# Fitting a nanobody to an ArsR-type protein

Picture a glutamate on a helix near the start of a protein chain, with a nanobody loop offering it hydrogen bonds. That protein is our target, an HTH ArsR-type domain-containing protein. Every structure and binding outcome here is computed, and none comes from an assay.

The target: MVGTNARVAELAASLKLLGDPTRLTLLSYLKQKELCVCELVDALNVSQPAISQHLKKLRLAGIVQERKQGTWVYYSLNQQLPDYVSVILKALPDQQLPSCDNPNCCK

The starting nanobody: EVQLVESGGGLVQAGGSLRLSCAASGSSFPIFFMGWYRQAPGKQRVVVASITLTGFTNYSNSVKGRFTISRDNAKNTVYLQMNSLKPEDTAVYYCWLFDIDLNEYWGQGTQVTVSS

In silico complex, binder last:
Amino acid sequence: MVGTNARVAELAASLKLLGDPTRLTLLSYLKQKELCVCELVDALNVSQPAISQHLKKLRLAGIVQERKQGTWVYYSLNQQLPDYVSVILKALPDQQLPSCDNPNCCK
Amino acid sequence: EVQLVESGGGLVQAGGSLRLSCAASGSSFPIFFMGWYRQAPGKQRVVVASITLTGFTNYSNSVKGRFTISRDNAKNTVYLQMNSLKPEDTAVYYCWLFDIDLNEYWGQGTQVTVSS
Repeated sequence: MVGTNARVAELAASLKLLGDPTRLTLLSYLKQKELCVCELVDALNVSQPAISQHLKKLRLAGIVQERKQGTWVYYSLNQQLPDYVSVILKALPDQQLPSCDNPNCCK
Repeated sequence: EVQLVESGGGLVQAGGSLRLSCAASGSSFPIFFMGWYRQAPGKQRVVVASITLTGFTNYSNSVKGRFTISRDNAKNTVYLQMNSLKPEDTAVYYCWLFDIDLNEYWGQGTQVTVSS
């Protein structure tokens, strides 16, 4: 790349961040409601360490936020997102939200 | 290789202000995200604030309205203006960034101590 073009560079990096099927699937759930890690693990059938690493990237990039309640950690979308991120999220399909009737699932 | 140097920490009375700085070097491309974590004694690092290359900001709820993050892209430097400081803001503050390949880098930290 030649010189600094902040808008192009930011879009390219954002697309790289969002260009992961697991992270997009996480966001398709989280755009609907706040969920904890155990619900996301169950919904995606992906290991908890993998889910946690994806969520860390999304959180550090300012796309999701976390909330602690007791020993459980919940994730939701940040309230303020760049317009291009919001457009991508709008294109994501709605998901059937996970059922959490198991008493060992987070509340 | 990207290197981060923090400065501006110190001891301050409650209600006071400090300004942290973090200079990044070693990147041939603009840094994607820059921000600040803090780690209180015996606790995990938590996100304080972040800023994108184009200036979009995010803050933790505990600092909204009191802290302001900004960046100077020509200098690859991020700043954290901390106003209305409280004893619970006492922590080591770490600068961090994502490069364009989403690699995470951390500074060595600068101590902020807020006395009552």

We number each chain sequentially, without an antibody scheme. The glutamate is the target's Glu10, held by Thr52, Leu53 and Thr54 of the binder's CDR2. Other binder residues cover the target's helical Leu60 and Ala61, and CDR3 carboxylates pair with its Lys16 and Lys56. Each round makes substitutions in the current lead, the best design so far.

## Round 1: F33W + T52K

The binder's Phe33, in CDR1, rests on the target's Ala61, while Thr52 hydrogen-bonds to Glu10. For this variant, predicted affinity falls relative to the starting design. No reliable pose emerges, so although lysine could in principle pair with glutamate, we see no sign of a benefit.

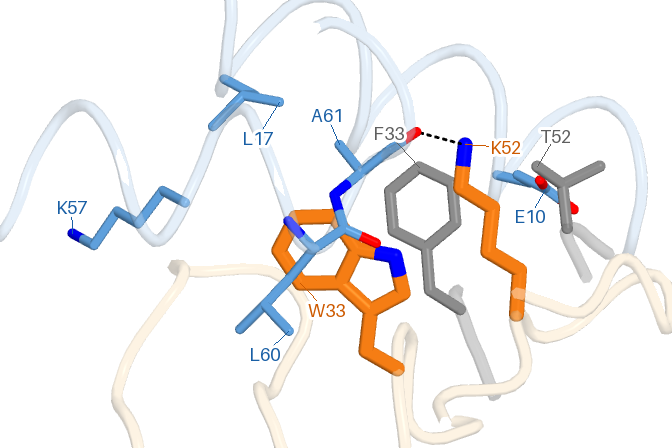
F33W + T52K near the target's Glu10, Leu60 and Ala61, with old side chains gray, new ones orange and target residues blue. Here and below, any dashes link polar atoms that lie close in one sampled model; the text follows the consensus of the predictions, so the two can differ.

## Round 2: P30Y + F32L

In CDR1, Pro30 has no lasting target contact, and Phe32 lies against the target's Glu10 and Ala13. According to the structural model, the pair decreases binding. The pose is uncertain; losing either the flat ring or proline's rigidity might be responsible.

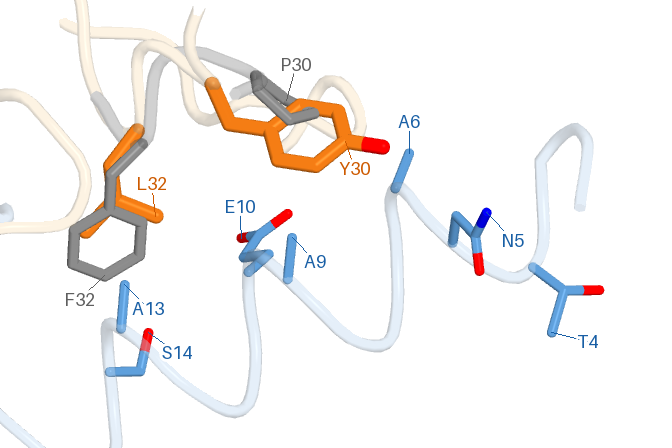
P30Y + F32L beside the target's Ala6, Glu10 and Ala13.

## Round 3: L53V + F98R

Leu53 touches the target's Ala6 and bonds to Glu10 through its backbone; Phe98, in CDR3, covers Lys57, Leu60 and Ala61. Here the model expects binding to fall sharply, and it offers no dependable pose. Arginine may suit a greasy patch beside a lysine poorly, though valine could share the blame.

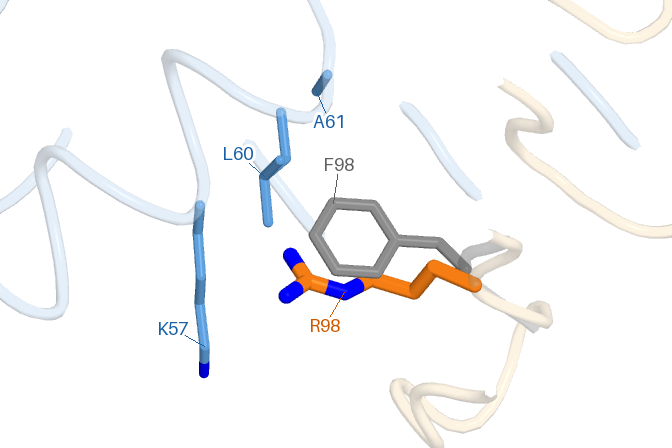
F98R near the target's Lys57, Leu60 and Ala61, with the variant laid onto the earlier design's pose.

## Round 4: L53Q

Now the leucine on the target's Ala6 changes alone. Relative to the current lead, L53Q probably binds worse, by prediction. Its placement is unresolved, but glutamine keeps the backbone that bonds to Glu10, so I infer that leucine's nonpolar side chain matters too.

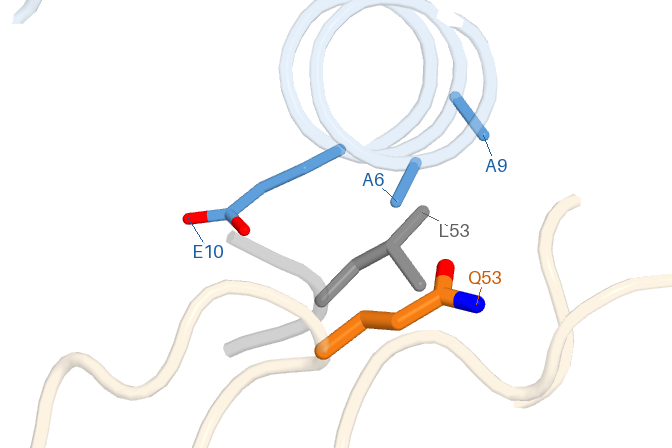
L53Q beside the target's Ala6, Ala9 and Glu10.

## Round 5: F33H + I100T

Phe33 sits on the target's Ala61, and CDR3's Ile100 makes a backbone hydrogen bond to Lys16. For this variant, predicted affinity rises, and it becomes the current lead. His33 stays on Ala61 and hydrogen-bonds to the backbone of Leu60 and Ala61. Thr100 keeps the Lys16 bond and adds packing on Ala13. Either smaller side chain may fit better.

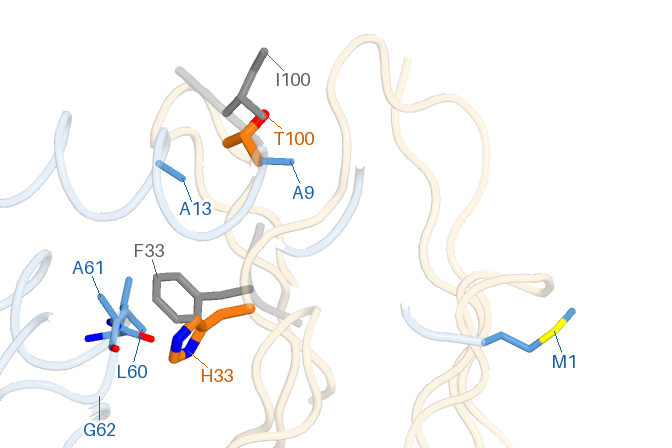
F33H + I100T near the target's Ala13, Leu60 and Ala61.

## Round 6: F32H + F56L

Phe32 covers the target's Glu10 and Ala13, and CDR2's Phe56 lies on a loop, at Gln80, Leu81 and Pro82. According to the structural model, these substitutions greatly decrease binding. Without a trustworthy pose, we can only suspect that one or both surfaces need a broad, nonpolar ring.

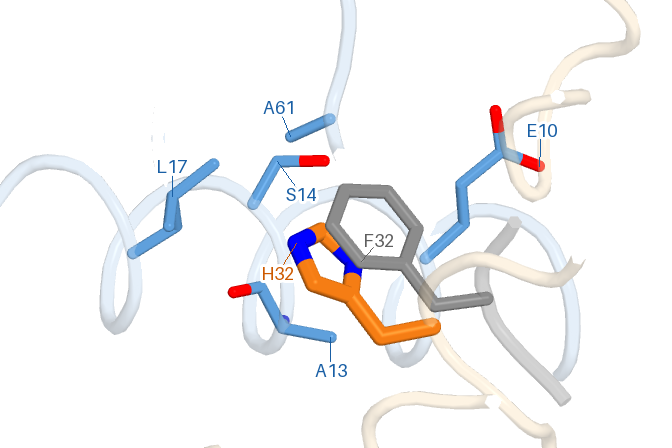
F32H near the target's Glu10, Ala13 and Ser14.

## Round 7: F32G + N58S

Phe32 again leaves the target's Glu10 and Ala13, while CDR2's Asn58 only grazes Gly62, Asn78 and Gln80. The model expects binding to fall and cannot place the binder with confidence. Glycine removes a whole packing surface, making it the likelier cause, though that is untested alone.

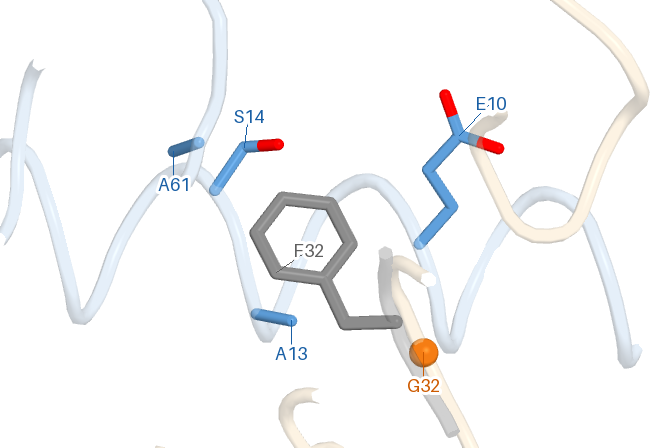
F32G near the target's Glu10, Ala13 and Ser14.

## Round 8: H33W + T100E

His33 contacts the target's Leu60 and Ala61; Thr100 contacts Ala13 and Lys16. Relative to the current lead, which stays, the pair is predicted to bind about the same. Trp33 reaches Ala13, Ser14, Leu17 and Ala61 without histidine's hydrogen bonds, and Phe32 gains Ala9. But the new glutamate merely brushes Ala13 and Lys16, the binder's Tyr37 loses a bond to Arg59, and its Leu102 leaves Lys16. Gains and losses may cancel.

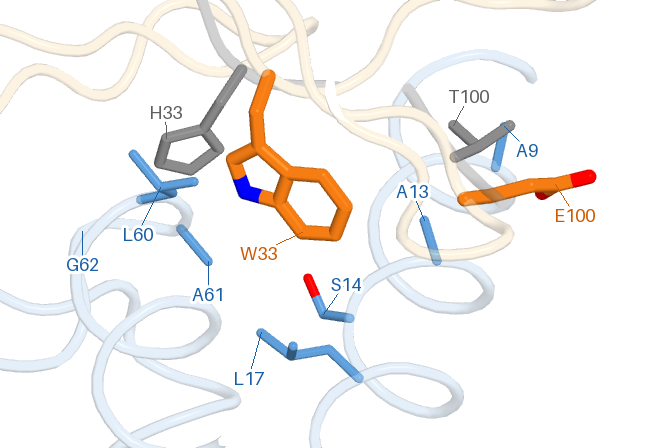
H33W + T100E near the target's Ala13, Ser14, Leu17 and Ala61.

## Round 9: F32R + L53F

Phe32 and Leu53 share one target helix, the first on Glu10 and Ala13, the second on Ala6 and Glu10. For this variant, predicted affinity falls steeply. No credible pose results. Perhaps a nearby glutamate cannot repay arginine for lost ring packing, or phenylalanine crowds position 53.

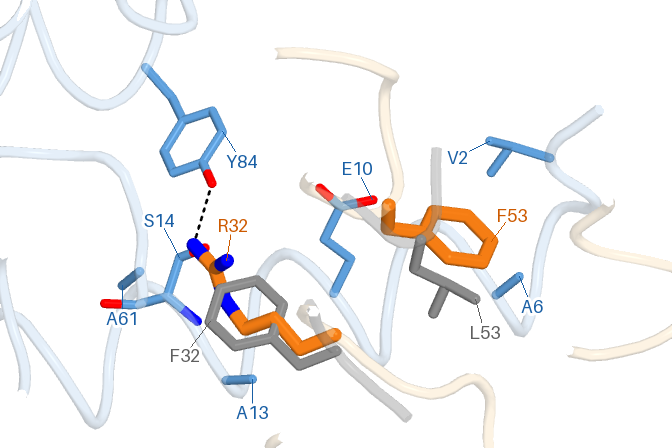
F32R + L53F near the target's Ala6, Glu10 and Ala13.

## Round 10: F29V + F98L

Phe29, in CDR1, makes no consistent target contact, while Phe98 now touches the target's Lys57 and Ala61. According to the structural model, the pair increases binding, so we carry both forward. Val29 also stays off the target, and Leu98 keeps only Ala61. These contacts do not explain the gain or say which substitution earns it.

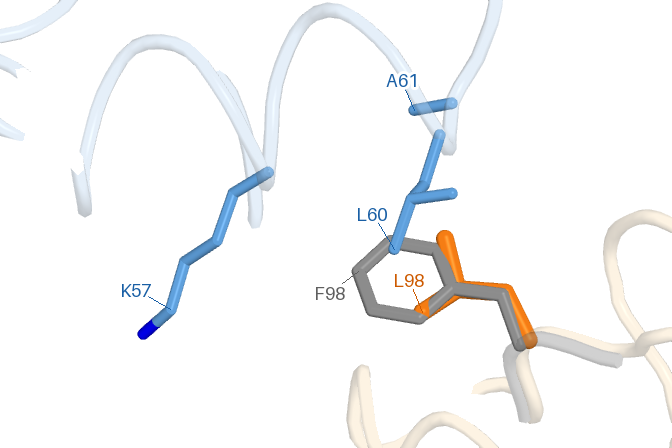
F98L beside the target's Lys57, Leu60 and Ala61.

## Round 11: T52Q

Thr52 both packs against the target's Glu10 and hydrogen-bonds to it. For T52Q, the model expects binding to fall. Glutamine still touches Glu10 but bonds to Tyr84 instead, and the binder's Leu53 loses its backbone bond to Glu10. A short hydroxyl side chain seems to organize this loop.

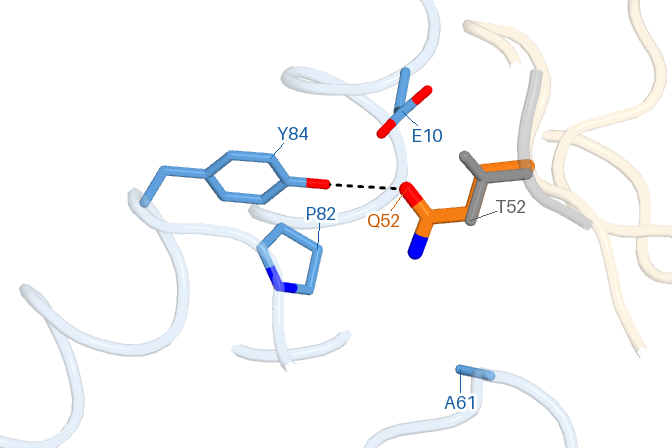
T52Q near the target's Glu10, Pro82 and Tyr84.

## Round 12: F32R + F56V

Phe32 now spans the target's Glu10, Ala13 and Ser14, and Phe56 still covers Gln80 through Pro82. Relative to the current lead, the prediction is that this pair probably binds far worse. Its pose is undetermined. As in round 6, both rings go together, so we cannot separate their contributions.

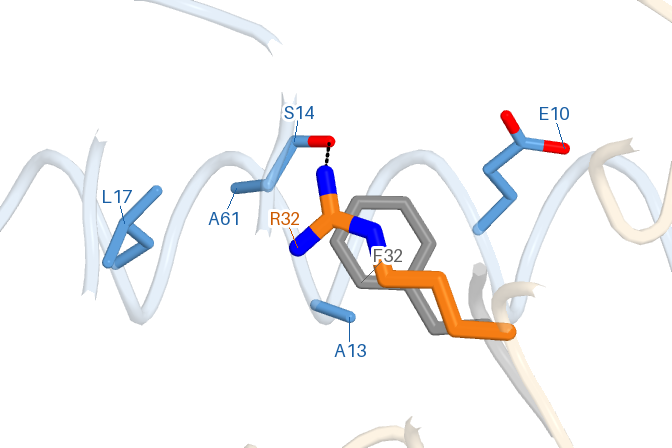
F32R near the target's Glu10, Ala13 and Ser14.

## Round 13: H33V

In the current lead, His33 simply rests on the target's Ala61, without its earlier hydrogen bonds. For H33V, predicted affinity rises markedly, and this variant takes over. Valine keeps Ala61, while the binder's Leu98 gains Leu60 and its Glu104 forms a salt bridge with Lys57. A compact nonpolar residue may let CDR3 settle closer, whereas the farther-reaching tryptophan gave no net gain in its pairings.

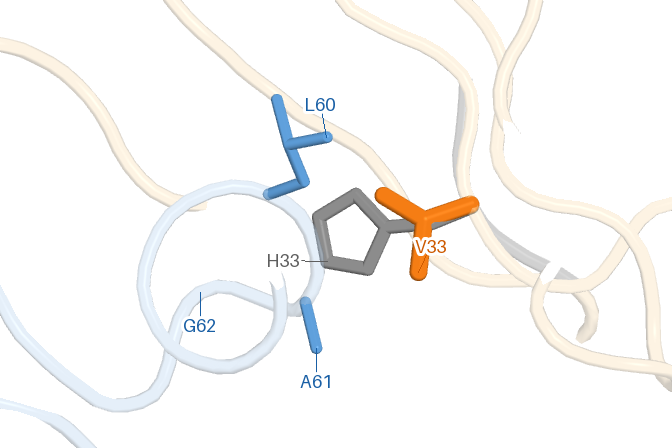
H33V beside the target's Leu60, Ala61 and Gly62.

## Round 14: F56L + L98K

Phe56 lies on the target's Gln80 through Pro82, and Leu98 on Leu60 and Ala61. According to the structural model, the pair strongly decreases binding, with no convincing pose. Each echoes an earlier setback, leucine at 56 and positive charge at 98, and either could spoil nonpolar packing.

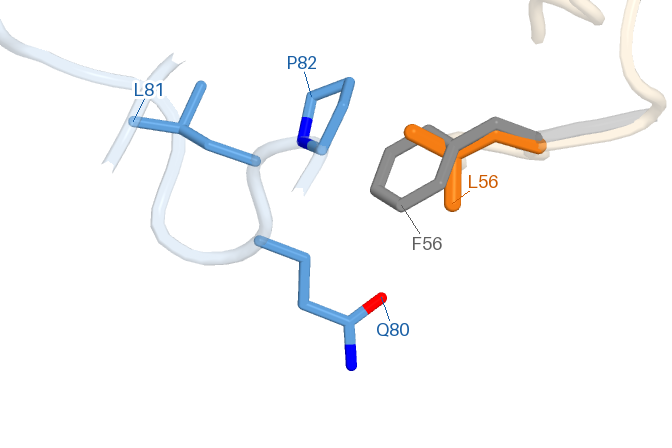
F56L near the target's Gln80, Leu81 and Pro82, with the variant laid onto the earlier design's pose.

## Round 15: T52I

Thr52, hydrogen-bonded to the target's Glu10, gives way to another beta-branched residue. The model expects binding to fall. Isoleucine packs on Glu10 but cannot bond to it; Leu53's backbone bond disappears again, as does Glu104's bridge to Lys57. Branching apparently cannot replace the hydroxyl.

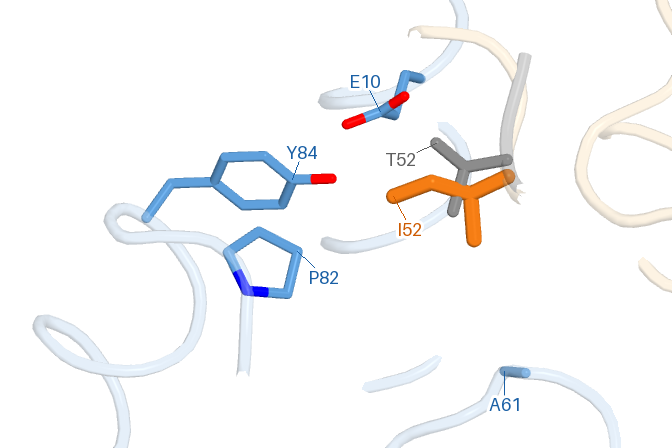
T52I near the target's Glu10, Pro82 and Tyr84.

## Round 16: F56M + L102Y

Phe56 covers the target's Gln80 through Pro82, while CDR3's Leu102 touches Lys16 and Leu17 and bonds through its backbone to Lys57. Relative to the current lead, this pair is predicted to bind much worse. Met56 retains only Gln80. Tyr102 packs on Ala13, Leu17 and Ala61 and bonds to Ala13's backbone. The binder's Leu53 gains Ala9, but Phe32 loses Ser14, Val33 loses Ala61 and Tyr37 loses its Arg59 bond. Thinner loop coverage, crowding by tyrosine, or both may be responsible.

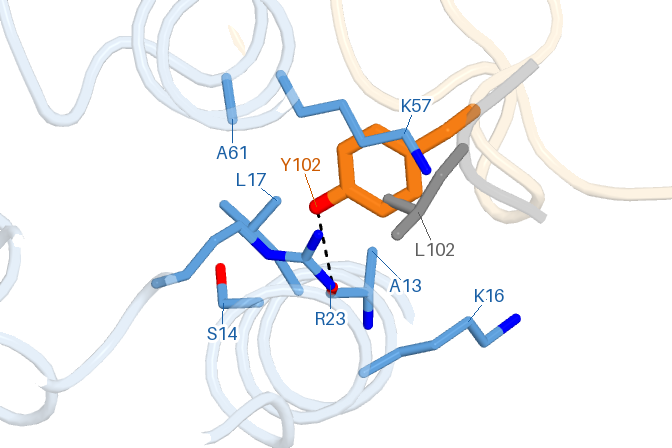
L102Y among the target's Ala13, Lys16, Leu17, Lys57 and Ala61.

## What this target wants

The overall best comes from round 13. It carries F29V, F33V, F98L and I100T, has a confidently modelled interface, and is predicted to bind far better than the start.

Its sequence: EVQLVESGGGLVQAGGSLRLSCAASGSSVPIFVMGWYRQAPGKQRVVVASITLTGFTNYSNSVKGRFTISRDNAKNTVYLQMNSLKPEDTAVYYCWLLDTDLNEYWGQGTQVTVSS

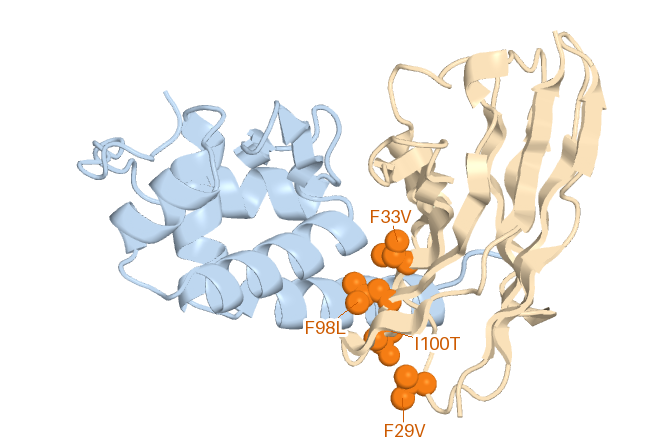
The final complex, target pale blue and binder pale orange, with side chains that differ from the start as orange spheres.

The predictions favor surrounding the target's Glu10 with hydrogen bonds from Thr52, Thr54 and the CDR2 backbone, with Leu53 on Ala6. Over the target's Leu60 and Ala61, they favor modest nonpolar side chains, clearly valine at 33 and more tentatively leucine at 98, beside Tyr37, Trp96 and Trp106. The binder's Asp101 and Glu104 meet the target's Lys16, Lys56 and Lys57, although neither carboxylate is varied here.

They also favor keeping Phe32 on the Glu10 helix and Phe56 on the loop around Leu81, and avoiding positive charge at 98, though all that evidence comes from paired substitutions. The clearest things to avoid are a longer or nonpolar replacement for Thr52 and a polar glutamine in place of Leu53.